The target is a cupin from Capnocytophaga.

Target sequence: MMTASMLKDVTYKDDKPNVEVILETEFTKEVRIAFKEGQIMKRHKAPRAIVVQVLEGKINFEVGETIYQLNKGDFITLKATIVHELKALENSVVRLSLSKYETQEIEKSKK

Starting binder: SKYSRMLADLVNALSERNFDGIADFAYVVALQQGVPEKSDALADELAEAIDLVDDLKKGKESPETIAKFIKKVLKKYGMDVDFDDLVEELKKQ

Backbone model:
């Protein structure tokens, strides 16, 4: 059993979002990203599926041509292939949960 | 040290030939260094050390040679790790 906090001892960087691994389990890596207002996590994709949750502040989460404004308590989930970008509209603390395992595939008709 | 857990995770992933573990390490580093788009490239370069760690376990390679390689790759992406810490982790293999 392990406990941790995304909101204790938060620090920010001036030149880029501050990224820190807070907890690692058998099935997820739990990452905190602290943004100063206006900071951007540039377009990219993750190696596996993620959950991105806003714990403090406000994030514009861009996927394709759509911007999802995420407020405190809101979250979004993405498959590995989905390119995304985050922009902080105010000082924000974001939880990024990276899956360590792929969902077990059950043989099904594809397409 | 500051990176000791991350370095242990990387070395264990290399030793286990765990490509997903290497990709996860590279992703976090790329995010930390403000170059998230370079995650795949970093993972590919680090994966080159898989065979070196295999040789280390066979007594055919030194931990210092591998540490020099890994440190050089990580520094290219902005992460400056302690050489001796990396050697310490590799000696556990």
């Amino acid at each position: 059993m392990m406990t941790a906090s995304m909101l204790k001892d938060v620090t920010y960087k001036d030149d880029k979002p501050n990224v820190e691994v807070i907890l690692e389990t058998e099935f997820t890596k739990e990452v905190r990203i602290a943004f100063k207002e206006g900071q951007i996590m540039k377009r990219h994709k993750a190696p596996r599926a993620i959950v991105v949750q806003v714990l403090e502040g406000k994030i514009n989460f861009e996927v394709g041509e759509t911007i999802y404004q995420l407020n405190k308590g809101d979250f979004i989930t993405l498959k590995a292939t989905i390119v995304h970008e985050l922009k902080a509209l105010e000082n924000s603390v974001v939880r990024l949960s990276l899956s360590k395992y792929e969902t077990q595939e059950i043989e099904k008709s594809k397409k | 040290s500051k990176y000791s857990r991350m370095l242990a995770d990387l070395v264990n992933a290399l030793s286990e030939r765990n490509f997903d573990g290497i990709a996860d390490f590279a992703y976090v580093v790329a995010l930390q260094q403000g170059v998230p788009e370079k995650s795949d490239a970093l993972a590919d370069e680090l994966a080159e050390a898989i065979d070196l760690v295999d040789d280390l376990k066979k007594g055919k390679e030194s931990p210092e040679t591998i540490a020099k390689f890994i440190k050089k790759v990580l520094k290219k992406y902005g992460m400056d790790v302690d050489f001796d810490d990396l050697v310490e982790e590799l000696k556990k293999q």

All structures are computed, and each outcome comes from comparing predicted interfaces rather than from measurement.

## Design 1

What do the binder mutations L31M, D40E and D44E do? L31, on helix 2, rests against target V19, M41 and H44. On helix 3, D40 grazes target K45 and D44 has no steady partner.

Result: The design outperforms the starting binder in silico and becomes the parent. M31 keeps target V19 and M41, while E40 forms a salt bridge with K45, plausibly through its longer reach.

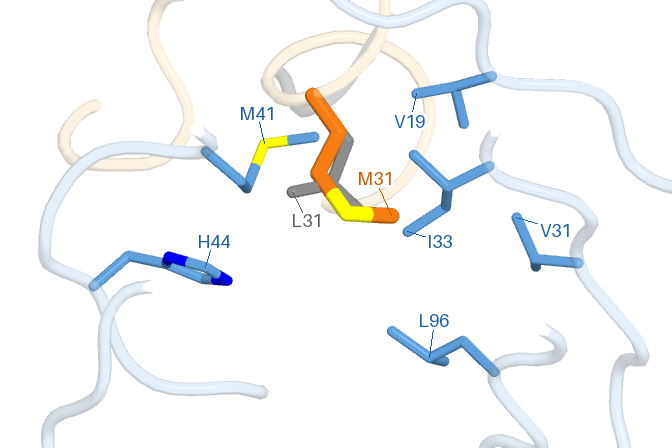
L31M near target V19, M41 and H44, with the old side chain gray, the new one orange and target residues blue. Only one of the repeated predictions is pictured each time, with dashes for its possible hydrogen bonds; the text counts only contacts that most of the models share.

## Design 2

How do D9S and V35E fare? D9, on helix 1, sits near the like-charged target E24; loop residue V35 makes no lasting contact.

Result: The calculation favors the pair, which is carried forward. S9 hydrogen-bonds to target E24, probably replacing a repulsion, while E35 only brushes target K42. Binder Y27 also gains a hydrogen bond to target H44.

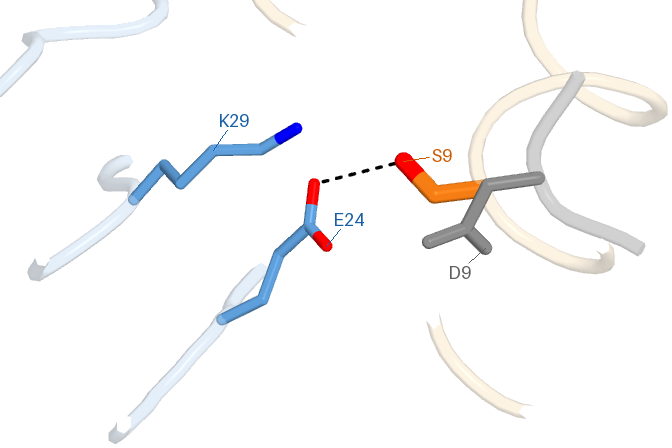
D9S beside target E24 and K29.

## Design 3

What follows from V28Y, Q32M and P36D? On helix 2, V28 touches target V21 and Q32 hydrogen-bonds to the backbone of target V19. P36, on helix 3, lies against target M41, K42 and H44.

Result: The design underperforms badly in silico. It cannot be placed reliably on the target, so its contacts are unknown and no single mutation can be blamed.

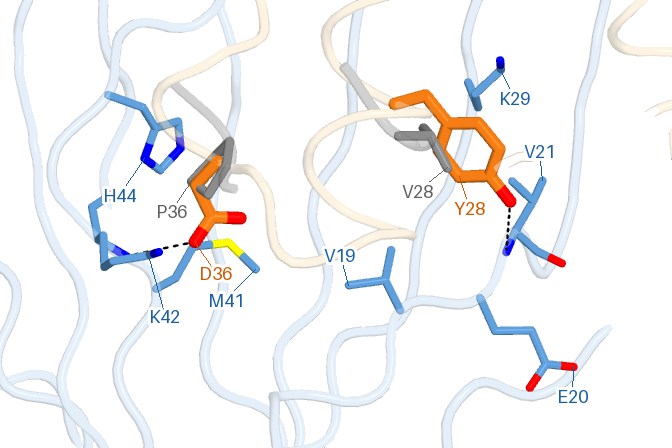
P36D and V28Y with target V21, M41, K42 and H44.

## Design 4

What about V28E, P36L and E37D? V28 and P36 cover target V21 and M41, K42 and H44, respectively; neighboring E37 pairs with target K42.

Result: These mutations are strongly disfavored by the calculation. E28 and D37 form salt bridges with target K29 and K42, but L36 loses K42 and the binder shifts. Charge pairs may be poor substitutes for snug nonpolar contacts here.

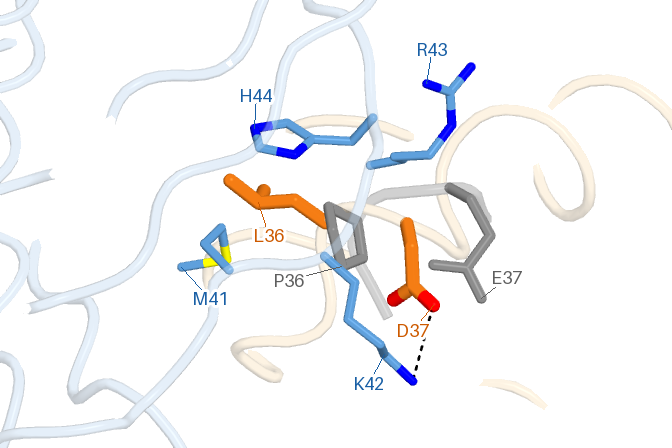
P36L and E37D near target M41, K42 and H44.

## Design 5

How does the parent respond to D20Y, M31L and P36Y? D20, on helix 2, leans on target R48 near the like-charged E102. M31 touches target V19, M41 and L96, and P36 meets M41, K42 and H44.

Result: In silico, the design underperforms. Y20 contacts target R48 and E102, L31 trades L96 for H44, and Y36 loses H44. Binder Y27 also lets go of target H44, suggesting a disturbed fit around that histidine.

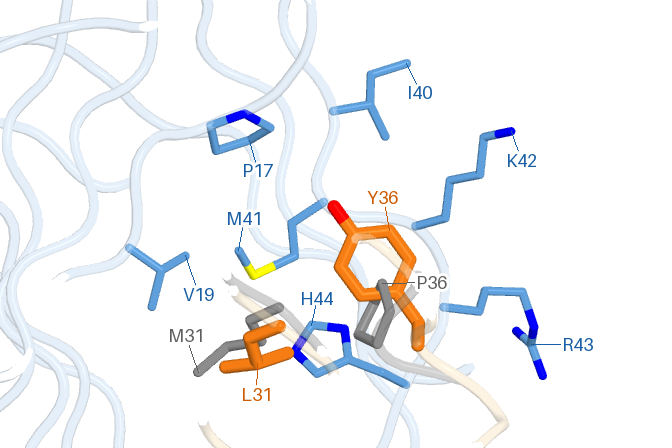
M31L and P36Y near target V19, M41, K42 and H44.

## Design 6

What happens with A23F, V28M and E35W? A23, on helix 2, touches target P47, V28 touches V21, and E35 skims K42.

Result: The calculation disfavors the trio. F23 adds target A46, M28 moves from V21 to K29 and V31, and W35 finds no partner. Binder S9 loses its hydrogen bond, so the added bulk may unsettle contacts elsewhere.

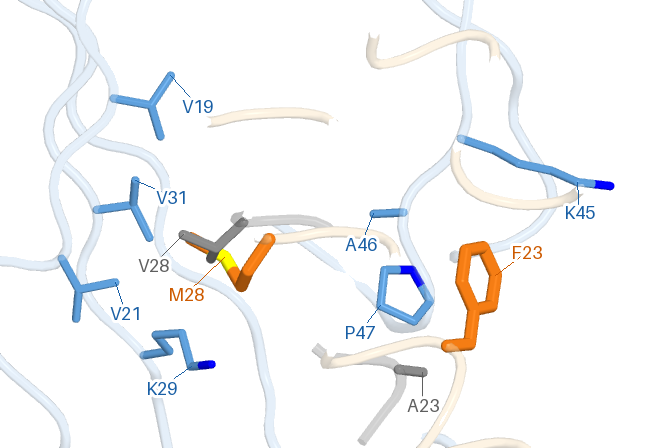
V28M and A23F with target V21, K29, V31, A46 and P47.

## Design 7

What do N12S, D24E and K58A change? Binder D24, on helix 2, pairs with target R48 and touches L98. N12 (helix 1) and K58 (helix 3) have no steady partners.

Result: The design is about level in silico, and the parent stays. Binder E24 forms salt bridges with target K29, R48 and K100 but approaches the target's own E24. That repulsion and the loss of binder S9's hydrogen bond may cancel the gains.

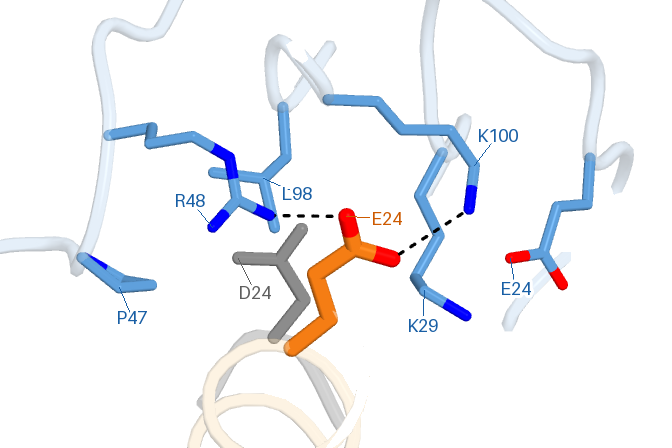
Binder D24E among target E24, K29, R48, L98 and K100.

## Design 8

How do F25Q, Y27A and Q32N, all on helix 2, fare? F25 grazes target K29. Y27 hydrogen-bonds to target H44 and lies against A46, P47, L96 and L98, while Q32 holds the V19 backbone.

Result: The calculation heavily disfavors this design and finds no trustworthy placement. Removing the well-connected tyrosine ring is a plausible cause, though not an isolated one.

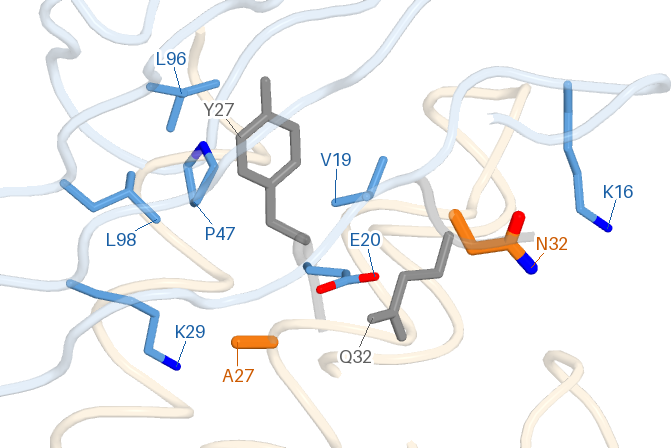
Y27A and Q32N, laid onto the parent's pose, near target V19, P47, L96 and L98.

## Design 9

What comes of S9R with Y27M? S9 hydrogen-bonds to target E24, and Y27 spans target H44, A46, P47, L96 and L98.

Result: The pair underperforms in silico. R9 forms a salt bridge with target E24, but M27 keeps only A46 and P47. Methionine lacks both ring and hydroxyl, which likely matters here.

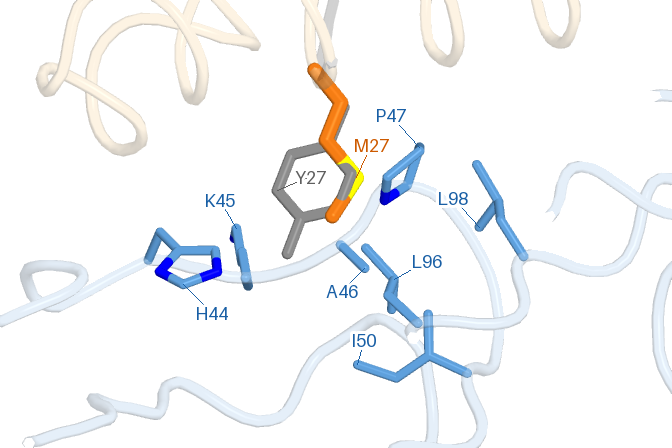
Y27M with target H44, A46, P47, L96 and L98.

## Design 10

And S9R with P36E and E37A? S9 bonds to target E24, P36 rests on M41, K42 and H44, and E37 pairs with K42.

Result: This combination is disfavored by the calculation. R9 pairs with target E24 but nears the positive K100. E36 keeps proline's partners, while A37 gives up the salt bridge. Binder Y27's loss of target H44 may contribute.

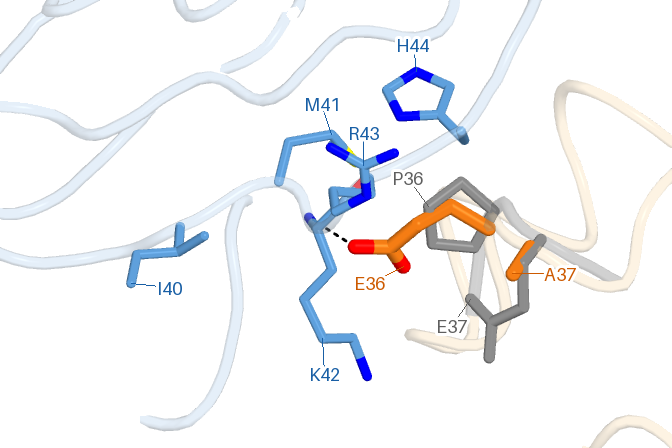
P36E and E37A near target M41, K42, R43 and H44.

## Design 11

What do S9N, F25E and E37A bring? S9 hydrogen-bonds to target E24, F25 has only a glancing contact with K29, and E37 pairs with K42.

Result: The design outperforms the parent in silico and replaces it. N9 keeps the hydrogen bond, and E25 pairs with target K29 despite lying near E24. Binder E35 takes over target K42, and binder D20 forms a salt bridge with R48. Better charge matching probably helps.

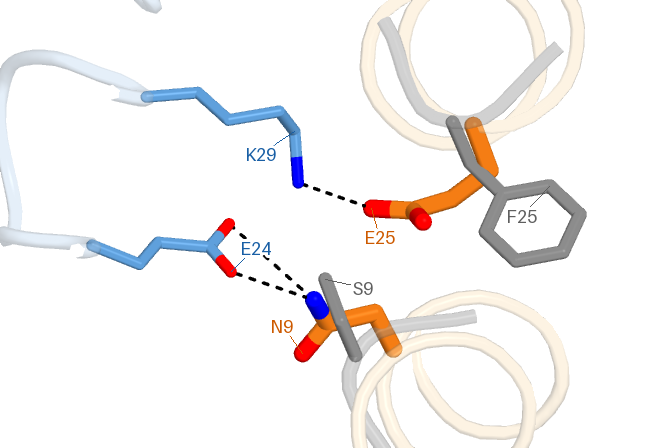
S9N and F25E beside target E24 and K29.

## Design 12

How do D20Q and P36M compare? D20 holds target R48 through a salt bridge and a backbone hydrogen bond; P36 sits against target M41, K42 and H44.

Result: The design underperforms by a wide margin in silico. Neutral Q20 bonds to the target P47 backbone but cannot form the salt bridge, and M36 loses K42. Losing the charge, proline's compact rigidity, or both could be responsible.

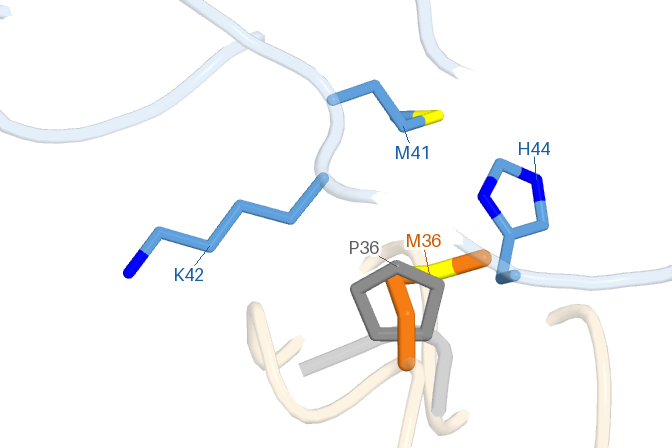
P36M near target M41, K42 and H44.

## Design 13

What is the effect of R5M, Y27W and M31W? R5, on helix 1, hydrogen-bonds to the target V21 backbone. Y27 contacts target H44, A46, P47 and L96; M31 contacts V19, M41 and L96.

Result: The calculation strongly disfavors them. M5 leaves target V21 and W27 loses H44, although W31 bonds to H44 and adds I33. Two tryptophans may crowd the site, but the contacts give no clear explanation.

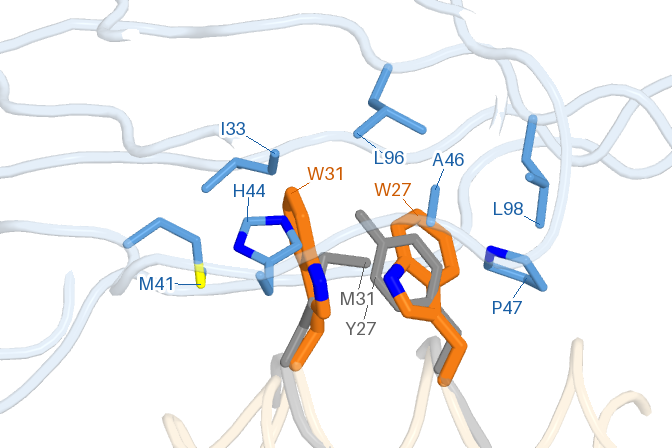
Y27W and M31W among target I33, M41, H44, P47 and L96.

## Design 14

What happens with A23V, V28T and E40R? V28 touches target V21 and K29, while A23 and E40 just reach target P47 and K45, respectively.

Result: The design underperforms in silico. V23 settles against target P47, T28 keeps valine's partners, and R40 has none. Binder D20 loses its salt bridge to target R48, a possible cause.

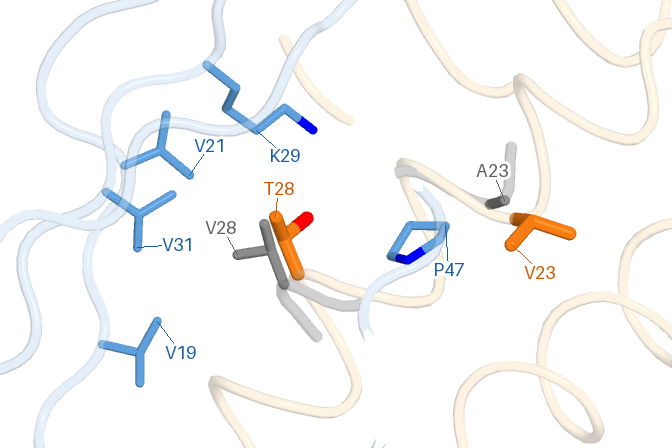
V28T and A23V with target V21, K29 and P47.

## Design 15

How do V28Y and E40L fare? V28 lies against target V21 and K29; E40 grazes target K45.

Result: The pair is sharply disfavored by the calculation. Y28 spreads over target V19, E20 and V21, and L40 makes no steady contact. Binder Q32 loses its hydrogen bond to target V19, suggesting that the ring intrudes.

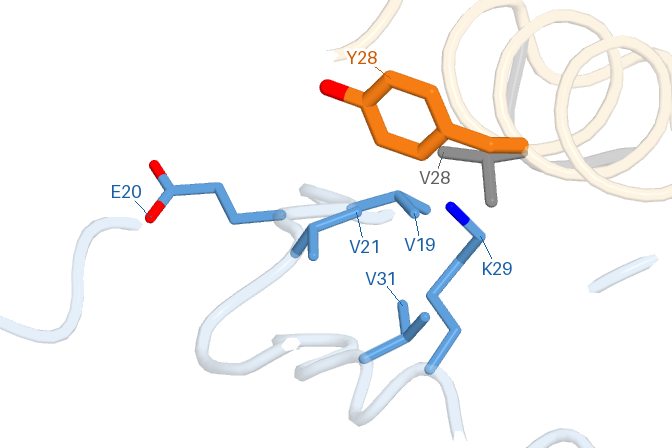
V28Y near target V19, E20, V21 and K29.

## Design 16

What about Y27L, Q32N and A37V? Y27 and Q32 hydrogen-bond to target H44 and V19, respectively, while A37 skims target R43 and H44.

Result: In silico, the design greatly underperforms. The binder shifts, L27 and V37 lack steady partners, and N32 merely brushes target K16. The shorter side chains at 27 and 32 probably cannot reach the former partners.

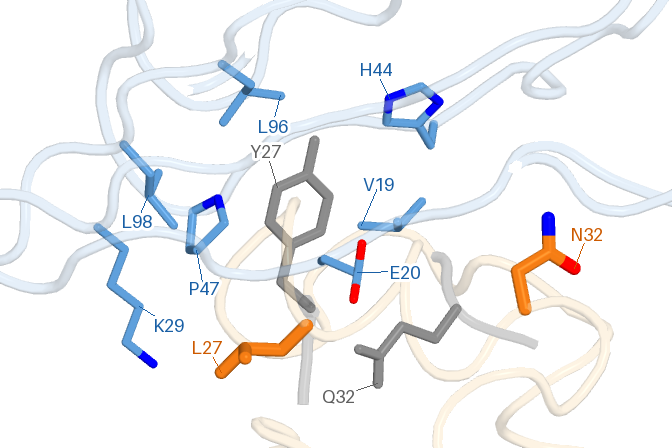
Y27L and Q32N near target V19, H44, P47 and L96.

## Design 17

What do A23K and V28W do? A23 lightly touches target P47, and V28 meets target V21 and K29.

Result: The calculation disfavors them by a large margin. K23 finds no partner, W28 keeps only target V21, and binder D20 loses its salt bridge to R48. Bulk at 28 may again displace the helix.

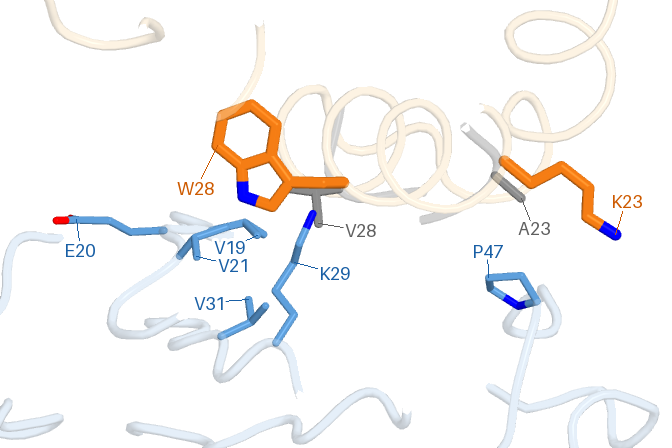
V28W and A23K with target V21, K29 and P47.

## What the predictions favor

Design 11 is the best overall. It far outperforms the starting binder in silico, has a confidently predicted interface, and carries D9N, F25E, L31M, V35E, E37A, D40E and D44E.

Final binder: SKYSRMLANLVNALSERNFDGIADEAYVVAMQQGEPAKSEALAEELAEAIDLVDDLKKGKESPETIAKFIKKVLKKYGMDVDFDDLVEELKKQ

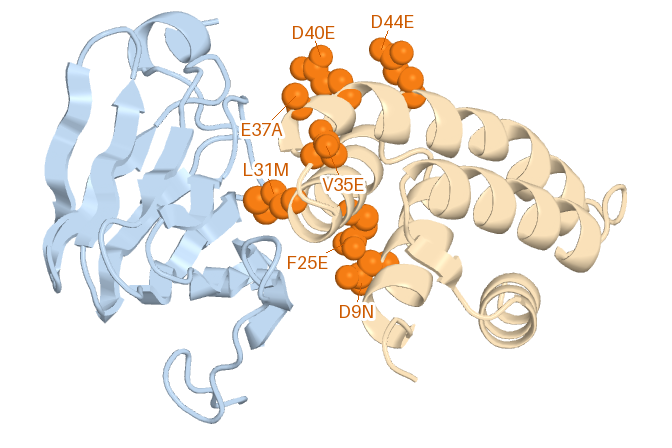
The final complex, with the target pale blue, the binder pale orange and side chains that differ from the start as orange spheres.

Because mutations always come in groups, preferences at single positions are inferences. The predictions favor a core of binder Y27 against target H44, A46, P47 and L96, a small nonpolar V28 against V21, a flexible M31 against V19, M41 and L96, and a compact P36 against M41, K42 and H44. Binder R5 and Q32 supply hydrogen bonds to the target backbone at V21 and V19.

Around this core, the predictions favor acids at binder positions 20 and 24 for target R48, at 25 for K29 and at 35 for K42. Binder position 9 suits a neutral hydrogen-bond donor facing target E24.

They argue against replacing binder Y27, V28, Q32 or P36, enlarging A23, or placing arginine at 9: every design that does so underperforms in silico, even when it gains new contacts.